# Designing an antibody Fv against a VapC family toxin

The target is a type II toxin-antitoxin system VapC family toxin from a Chloroflexota bacterium.

Target sequence: MTAYIDSSAILAIEFREDGYQGVLDRIGEHEDIVASNLVEAEIRAATAREQRTFNQPLHSNITWIYTNRPLTNEFDRVLRVGYLRGADLWHVAVALYASPDPSQISFITLDTRQRNVARELGFQT

Starting heavy (HC) and light (LC) chains, each numbered sequentially: VH: QVQLQESGPELVKPGASVKISCKASGYTFKYSEASWVKQSNGKSLEWIGIIDFLFGVANYNQKFKGKATLTVDQASSTAYMQLNSLTSEDSAVYYCVRSPWSGGRSRYWGQGTTLTVSS VL: DIVLTQSPSSIYASLGERVTLTCKASQDIDGWVNWFQQKPGKSPKTLIYRADNLLDGVPSRFSGGGSGQDYSLTISSLEFEDIGIYYCLQYYTAPFTFGGGTRLEIK

Modelled complex:
């Protein structure tokens, strides 16, 4: 089973904040973790703000999804279900792009609105 | 069965640095983490910090920020802790504690690395 | 920081007795607690994870329980090999913290 991981989930792990244990449980059940390359930007920005450094390239440990076309259709599908702001919309749209059948993908996030939209689209949440 | 092997005992001079290793054999280390624990006088236990093998980002107990640096090498399934600017207060047994991210974080302890800092 | 208070600090018990150790957290930790045993001169050995899950190879006379702030480790029938110090550890949030330990000895 493959899991798409959102930046909110990764940051909870990095800081060992409330909710991180549930994220670890979800990740530990999957063979592959995938993410949009926007995740790397978001994590590097948050880490730089906290004045931290990485000991190894983040991308070497995640399978990155690179889109090869506009995601207009995916955005329309997501927004038909519910409103998400730009970055949250992008993550769900990329997960749809990666697998036309959402039931094959777990969507891992700590954002409740994003999780509800992903569930309505048929992702495992 | 998960098995952990820490590097052996260290005898070092004040002001030096040391790098302790913790190699694991067993299941998936990509989705796992390593913590380091200091035990002083055979009793007092302190969590130093944790690092994961997926993202490679360390979280430190504030007491050990600047003293300890954690790194991982996923290819060799090895976690490292470097201790800098050693003093006699750093003499202790250091444990590597490894956990898979699966269900409940079952924990496996290394055999311990005894560090002695003496003039 | 979450403080773990273990009690009692020492237990003197006879072989075959039922022994219960407690670990009280300064806040709700939602069952994210380990119990581990350390024998003299040896490295620690995890017995229980996530409050009540027995690690493979640990005798079934050991059990864990509790919720919220209050957790316990029970040995249903004490054996000579159970002598040692027992610690709890919370991993609910960082920094992770340890209890002070309970020393278990045979009368």
């Amino acid at each position: 089973m493959t899991a798409y991981i959102d930046s909110s989930a990764i940051l909870a792990i990095e800081f060992r904040e409330d909710g991180y244990q549930g994220v670890l449980d979800r990740i530990g059940e999957h063979e592959d973790i995938v993410a949009s390359n926007l995740v790397e930007a978001e994590i590097r920005a948050a880490t730089a703000r906290e004045q931290r450094t990485f000991n190894q390239p983040l991308h070497s440990n995640i399978t990155w999804i690179y889109t090869n076309r506009p995601l207009t259709n995916e955005f329309d599908r997501v927004l038909r279900v519910g409103y998400l702001r730009g970055a949250d919309l992008w993550h769900v749209a990329v997960a749809l792009y990666a697998s036309p059948d959402p039931s094959q993908i777990s969507f891992i996030t700590l954002d409740t609105r994003q999780r509800n939209v992903a569930r309505e689209l048929g992702f495992q949440t | 069965q998960v098995q952990l092997q820490e590097s052996g005992p260290e005898l070092v001079k004040p002001g030096a640095s040391v790098k302790i290793s913790c190699k694991a054999s067993g299941y998936t280390f990509k989705y796992s983490e390593a913590s380091w624990v200091k035990q002083s006088n055979g009793k007092s236990l302190e969590w130093i910090g944790i690092i994961d093998f997926l993202f490679g980002v360390a979280n430190y107990n504030q007491k050990f920020k600047g003293k300890a640096t954690l790194t991982v090498d996923q290819a060799s399934s090895t976690a490292y802790m470097q201790l800098n600017s050693l003093t006699s207060e750093d003499s202790a047994v250091y444990y590597c504690v490894r956990s898979p991210w699966s269900g409940g974080r079952s924990r496996y302890w290394g055999q311990g690395t005894t560090l002695t800092v003496s003039s | 920081d979450i403080v773990l208070t273990q009690s009692p600090s020492s237990i003197y018990a006879s072989l075959g007795e039922r022994v219960t150790l407690t670990c009280k957290a300064s806040q709700d930790i939602d069952g994210w607690v380990n119990w581990f045993q350390q024998k003299p001169g040896k490295s620690p050995k995890t017995l229980i994870y996530r409050a009540d899950n027995l690690l493979d190879g640990v005798p079934s006379r050991f059990s864990g329980g509790g919720s919220g702030q209050d957790y316990s480790l029970t040995i249903s029938s004490l054996e000579f090999e159970d002598i040692g110090i027992y610690y709890c550890l919370q991993y609910y949030t960082a920094p992770f913290t340890f209890g002070g330990g309970t020393r278990l000895e045979i009368k």

All structures and binding outcomes here are computed predictions, and none has been measured.

## Round 1

What does HC Y31M + HC F53Y do to the starting design?

Result: Predicted binding is much weaker. In the starting design, HC Y31 in CDR-H1 rests against target I27, H30, E31 and I33 and hydrogen-bonds to the E31 backbone, while HC F53 only grazes target N61. The variant cannot be placed reliably. Methionine lacks tyrosine's ring and hydroxyl, which may explain the loss, though either mutation could contribute.

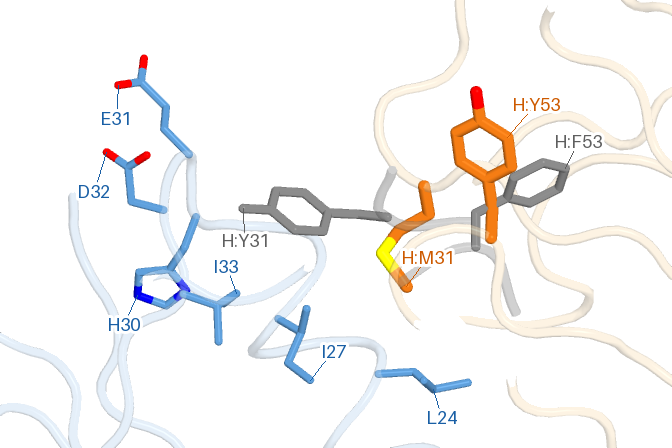
HC Y31M + HC F53Y overlaid on the earlier pose near target I27, H30, E31 and I33, with old side chains gray, new ones orange and target residues blue. These views use one predicted model apiece and draw its polar contacts as dashes; the discussion ignores those that don't recur across predictions.

## Round 2

How does HC E33D + HC V57A + LC A94V fare?

Result: This combination greatly weakens predicted binding and leaves the pose uncertain. In the current lead, HC E33 forms a salt bridge with target R16, LC A94 touches R16 and shares a backbone hydrogen bond with it, and HC V57 meets target E14. Shortening two side chains while enlarging another may upset the fit around this loop.

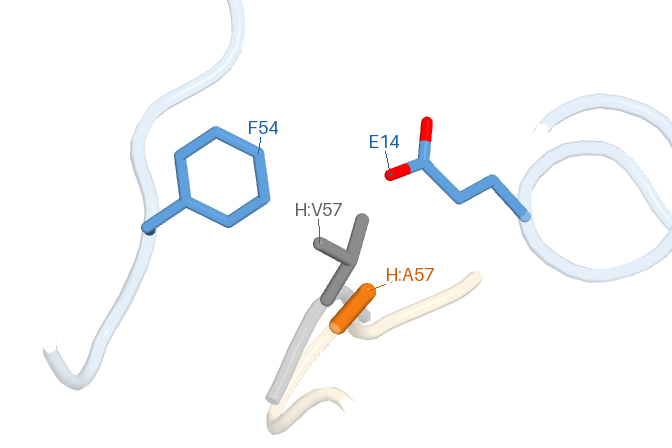
HC V57A overlaid on the earlier pose, beside target E14 and F54.

## Round 3

What follows from LC R50K + LC Y91R + LC Y92G?

Result: Predicted binding falls sharply, and no dependable pose emerges. LC R50 has no lasting target contact, but the CDR-L3 tyrosines do. LC Y91 lies against target Q21 and hydrogen-bonds through its backbone to Y20 and Q21, while LC Y92 hydrogen-bonds to target D18. Removing both rings plausibly deprives this polar patch of a well-shaped partner.

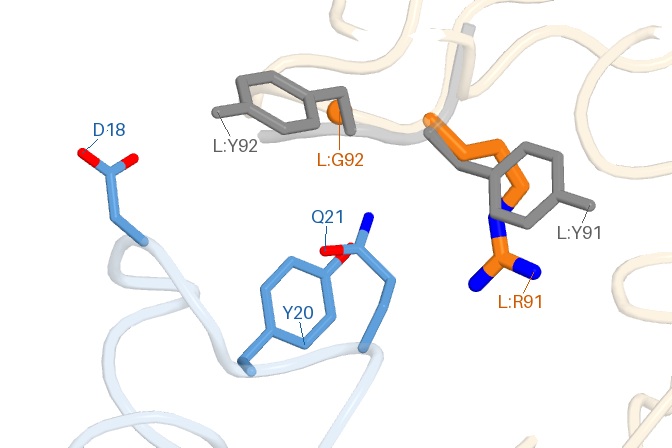
LC Y91R + LC Y92G with target D18, Y20 and Q21.

## Round 4

What is the effect of HC F53I + LC Y92A?

Result: The variant is predicted to bind far more weakly, with no clear placement. Alanine has no side-chain donor to replace the hydrogen bond from LC Y92 to target D18. HC F53 scarcely reaches target N61, although its ring might support CDR-H2 from within.

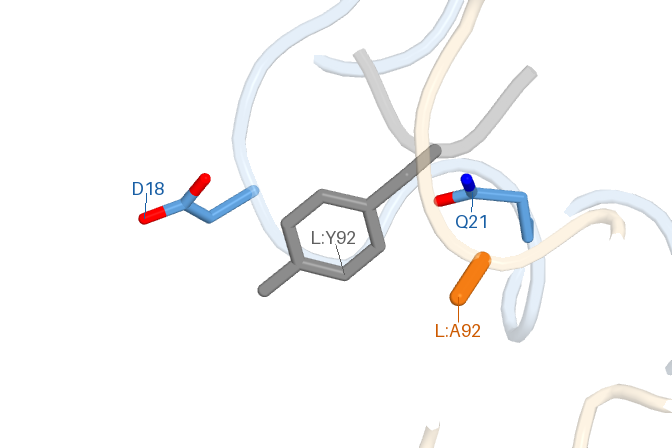
LC Y92A beside target D18 and Q21.

## Round 5

What happens with HC L54F + HC G56L + LC W32Y?

Result: Predicted binding is stronger, and this variant becomes the current lead. HC F54 keeps leucine's contact and backbone hydrogen bond with target N61, and also reaches target I33 and I62. HC L56 settles against target Q56, which glycine only brushed. LC Y32 touches target Q21 as tryptophan did, while HC Y31 loses its packing against target E31. The larger CDR-H2 side chains probably help by burying more surface, including exposed isoleucines.

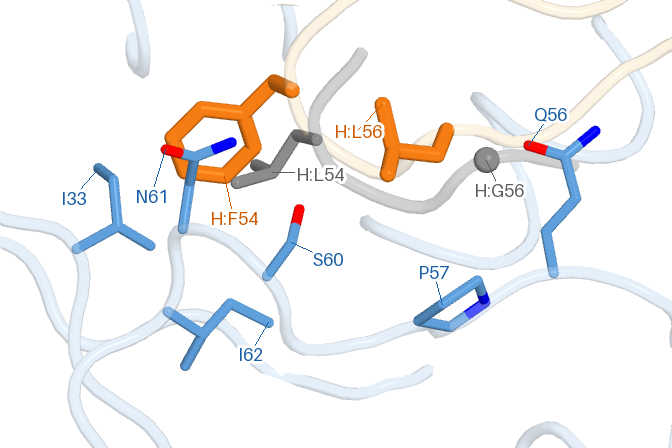
HC L54F + HC G56L with target I33, Q56, N61 and I62.

## Round 6

Where does HC F54L + HC L56G take the current lead?

Result: It makes predicted binding much weaker. These reversions leave only LC W32Y from round 5, and that design has no reliable pose. The light-chain mutation alone therefore does not deliver the gain. The CDR-H2 pair, which covers target I33, Q56 and I62, matters here, although this round cannot separate its members.

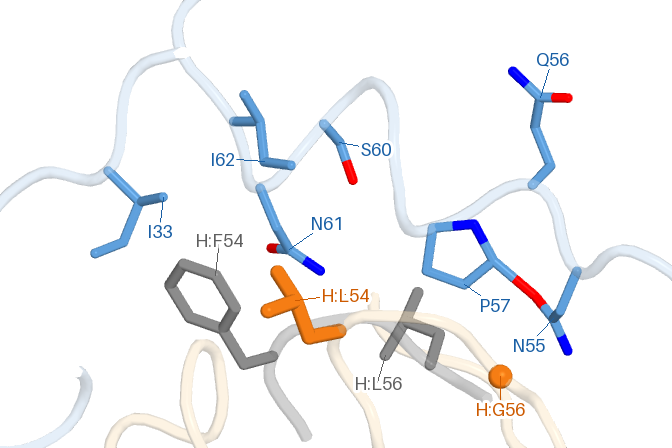
HC F54L + HC L56G near target I33, Q56, N61 and I62.

## Round 7

How does the design respond to HC G104A + LC Y32H?

Result: Predicted binding drops steeply, and the pose is unresolved. In the current lead, LC Y32 lies against target Q21 and HC G104 skims target D25. Histidine offers a smaller, more polar ring, and alanine could restrict a CDR-H3 turn that glycine allows.

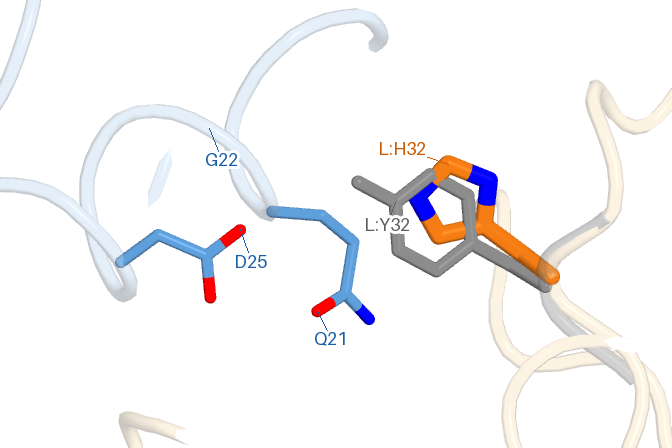
LC Y32H overlaid on the earlier pose, near target Q21, G22 and D25.

## Round 8

What comes of HC D52H + HC F54Y + HC L56Y?

Result: Far weaker binding is predicted, without a trustworthy pose. HC F54Y adds a hydroxyl to the ring facing target I33 and I62, HC L56Y adds bulk beside target Q56, and HC D52H removes a negative charge near target R16. Any of these could unsettle CDR-H2.

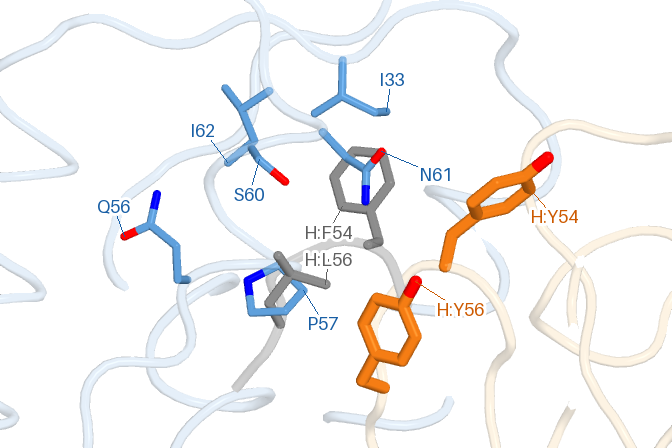
HC F54Y + HC L56Y with target I33, Q56, N61 and I62.

## Round 9

What does HC L56S + LC T93W change?

Result: Predicted binding becomes much weaker, and the variant finds no convincing placement. Serine offers less surface than leucine to target Q56. LC T93 sits against target E17, where tryptophan may be too large.

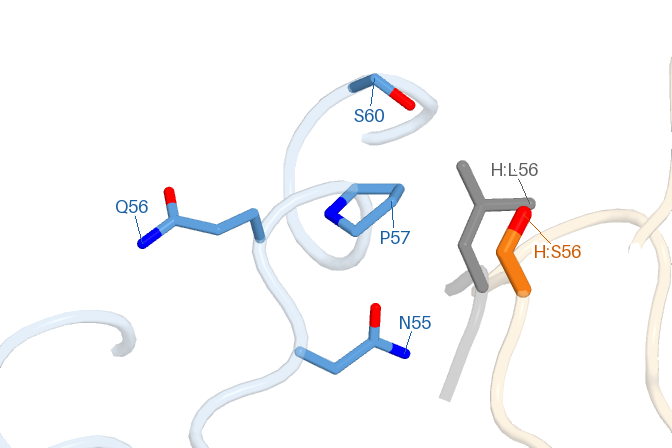
HC L56S near target N55, Q56, P57 and S60.

## Round 10

How does HC F54Y + HC R105S + LC Y32W compare with the current lead?

Result: It is far weaker in predicted binding, and its pose is uncertain. HC R105 in CDR-H3 forms a salt bridge with target D25, hydrogen-bonds to Q21 and leans on L24, a role serine lacks the charge and reach to fill. LC Y32W restores the starting residue beside target Q21. HC F54Y again puts a hydroxyl near hydrophobic surface, so the cause is ambiguous.

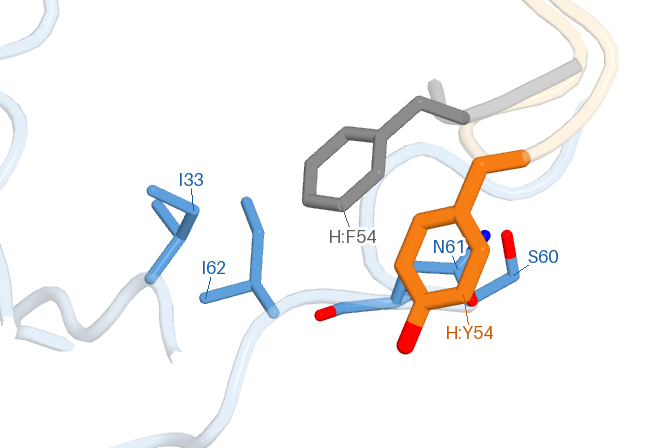
HC F54Y overlaid on the earlier pose, with target I33, N61 and I62.

## Round 11

What is the outcome of HC F53L + HC F54Y + HC S102N?

Result: Predicted binding weakens greatly, with no settled pose. HC F53 and HC S102 make only glancing contacts, with target N61 and D25 respectively. Every variant carrying HC F54Y has fared badly, suggesting that a hydroxyl suits the target I33 and I62 patch poorly, though the mutation never appears alone.

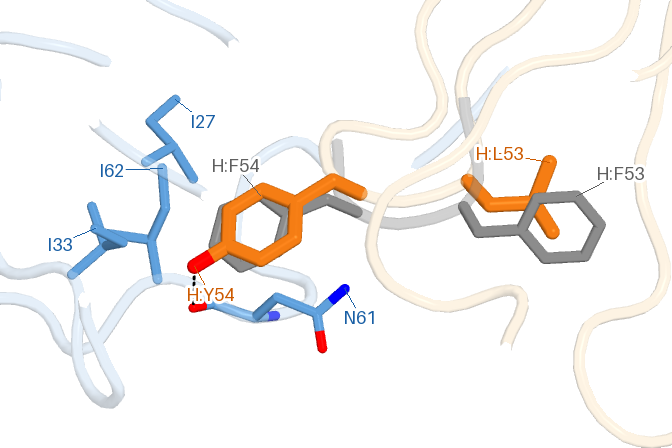
HC F54Y + HC F53L near target I27, I33, N61 and I62.

## Round 12

What happens with HC F54Q + HC L56D + HC S102E?

Result: Predicted binding is weaker. The binder adopts a different pose, in which HC Q54 hydrogen-bonds to target R16 instead of covering I33, N61 and I62. Neither HC D56 nor HC E102 holds a target contact. Polar residues seem a poor substitute for the hydrophobic CDR-H2 surface, and target D25 may repel the new glutamate.

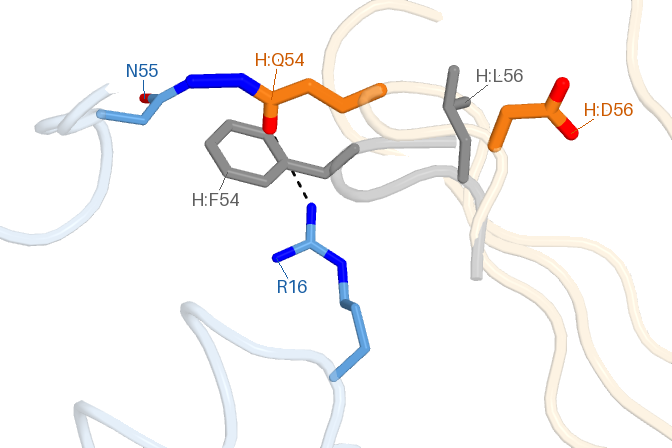
HC F54Q + HC L56D with target R16 and N55, the old binder overlaid on the new pose.

## Round 13

How does HC F53Y + HC F55L fare?

Result: A large loss of binding is predicted. In the current lead, HC F55 nestles among target I10, I13, I27 and I62. Leucine keeps only I13 of these, adding L58 and a backbone hydrogen bond to N55. HC Y53 still just grazes target N61.

The pose shifts, and HC D52 gains a salt bridge with target R16. However, the contacts of HC I50 with target R16 and HC L56 with target Q56 disappear, as does the HC Y31 hydrogen bond to target E31. Losing the ring that fills the hydrophobic pocket is the likeliest cause.

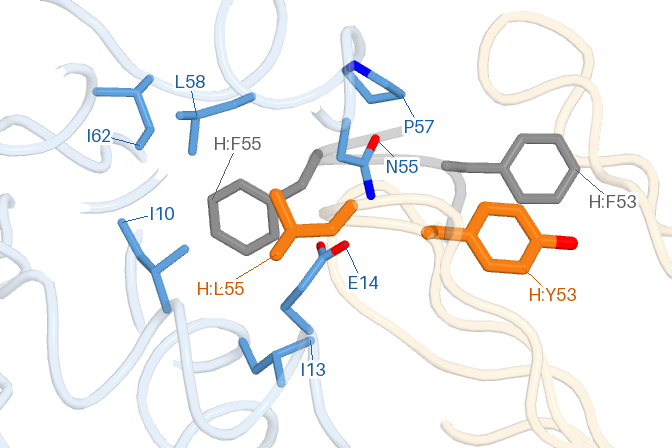
HC F55L + HC F53Y with target I10, I13, N55, L58 and I62.

## Round 14

What does HC F54L + LC F96L do?

Result: Predicted binding is far weaker. HC L54 still touches target N61 and I62 but loses I33 and the backbone hydrogen bond to N61. LC L96 no longer reaches target Y20, and LC Y92 loses its hydrogen bond to target D18. Trading rings for leucines appears to loosen both chains' hold.

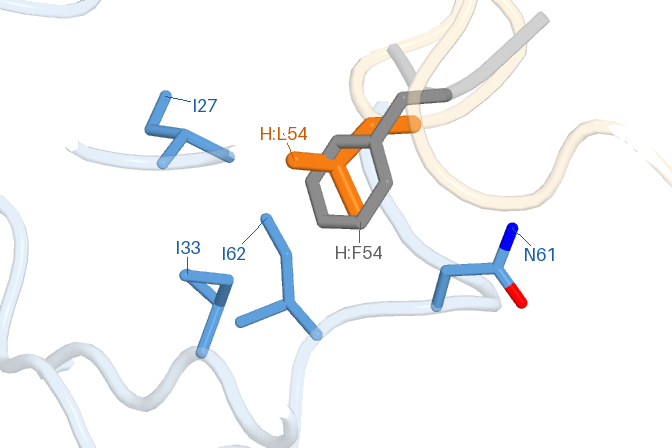
HC F54L near target I27, I33, N61 and I62.

## Round 15

What follows from HC E33D + HC F54L?

Result: The pair weakens predicted binding. HC D33 preserves the salt bridge with target R16, which now rests on LC F96 rather than HC N59. HC L54 touches target I27 and N61 but gives up I33, I62 and the backbone hydrogen bond. With the charge pairing intact, the lost phenylalanine is the more plausible explanation.

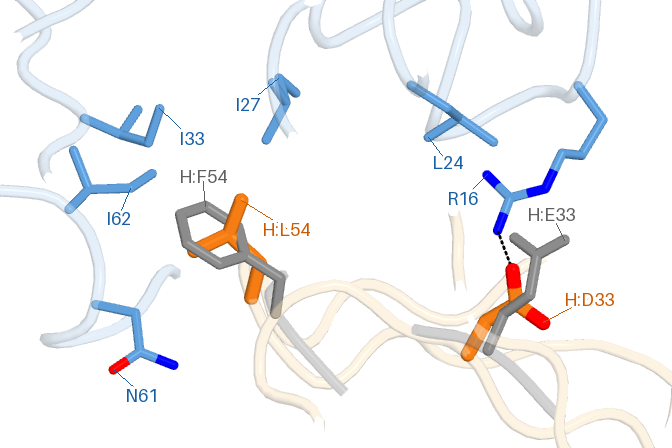
HC F54L + HC E33D with target R16, I27, I33, N61 and I62.

## Round 16

What is the effect of HC L56G + HC V57S + LC F96W?

Result: Binding is predicted to be weaker. Hydrogen bonds replace packing at each site: HC G56 bonds to target Q56, HC S57 to target E14 and R16, and LC W96 to target Y20. LC T93 also gains a bond to the target R16 backbone, but the HC E33 salt bridge breaks. New hydrogen bonds must compete with water and apparently do not repay these losses.

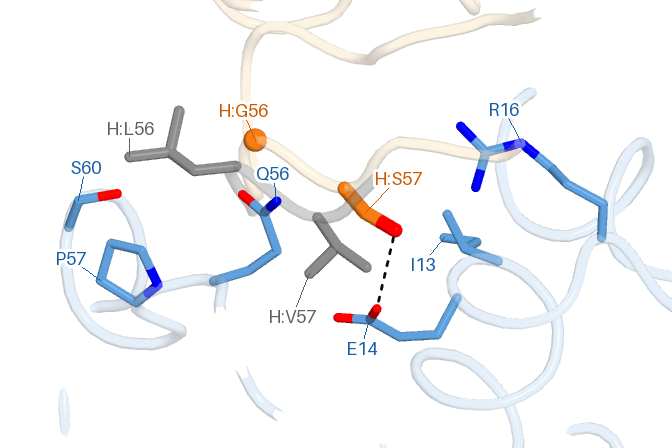
HC V57S + HC L56G near target E14, R16 and Q56.

## Round 17

How does the design respond to HC S102G + HC G103S?

Result: Predicted binding strengthens, making this the current lead. Both CDR-H3 positions only skim target D25 before and after, with HC G102 also brushing L24. Elsewhere, HC F55 reaches target I5, HC N59 hydrogen-bonds to the target F15 backbone, and the HC V72 backbone bonds to target Q56. HC R105 loses its hydrogen bonds to target Q21 and its contact with L24. The local contacts do not explain the gain, but moving the glycine may let the binder seat differently.

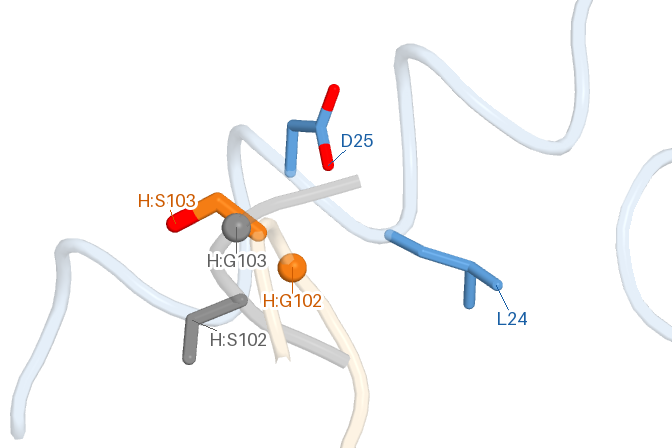
HC S102G + HC G103S beside target L24 and D25.

## The final design

The best design overall carries HC L54F + HC G56L + HC S102G + HC G103S + LC W32Y. Its predicted binding is much stronger than that of the starting design, with moderate confidence in the modelled interface.

Final sequences: VH: QVQLQESGPELVKPGASVKISCKASGYTFKYSEASWVKQSNGKSLEWIGIIDFFFLVANYNQKFKGKATLTVDQASSTAYMQLNSLTSEDSAVYYCVRSPWGSGRSRYWGQGTTLTVSS VL: DIVLTQSPSSIYASLGERVTLTCKASQDIDGYVNWFQQKPGKSPKTLIYRADNLLDGVPSRFSGGGSGQDYSLTISSLEFEDIGIYYCLQYYTAPFTFGGGTRLEIK

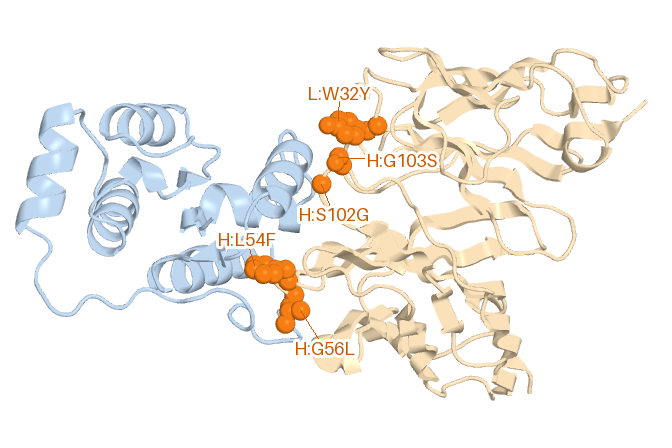
The whole final complex, with the target pale blue, the binder pale orange and side chains that differ from the start shown as orange spheres.

## What this target wants

The predictions favor a hydrophobic CDR-H2: phenylalanine at HC 55 among target I5, I10, I13, I27 and I62, phenylalanine at HC 54 against target I33 and N61, and leucine at HC 56 against target Q56. Nearby, HC Y31 and HC W101 cover the surface around target I27.

They also favor an acidic partner for target R16, supplied by HC E33, with HC I50, LC A94 and LC F96 enclosing the arginine. Tyrosines at LC 32, 91 and 92 suit the target's D18 to Q21 stretch, and LC F96 meets target Y20. In CDR-H3, glycine at HC 102 followed by serine is preferred to the reverse order.

The predictions argue against shrinking the contacting aromatic rings, making HC 54 or 56 polar, and trading packing or the R16 salt bridge for extra hydrogen bonds. Because every round combines mutations, these preferences are firmer for groups of positions than for any single residue.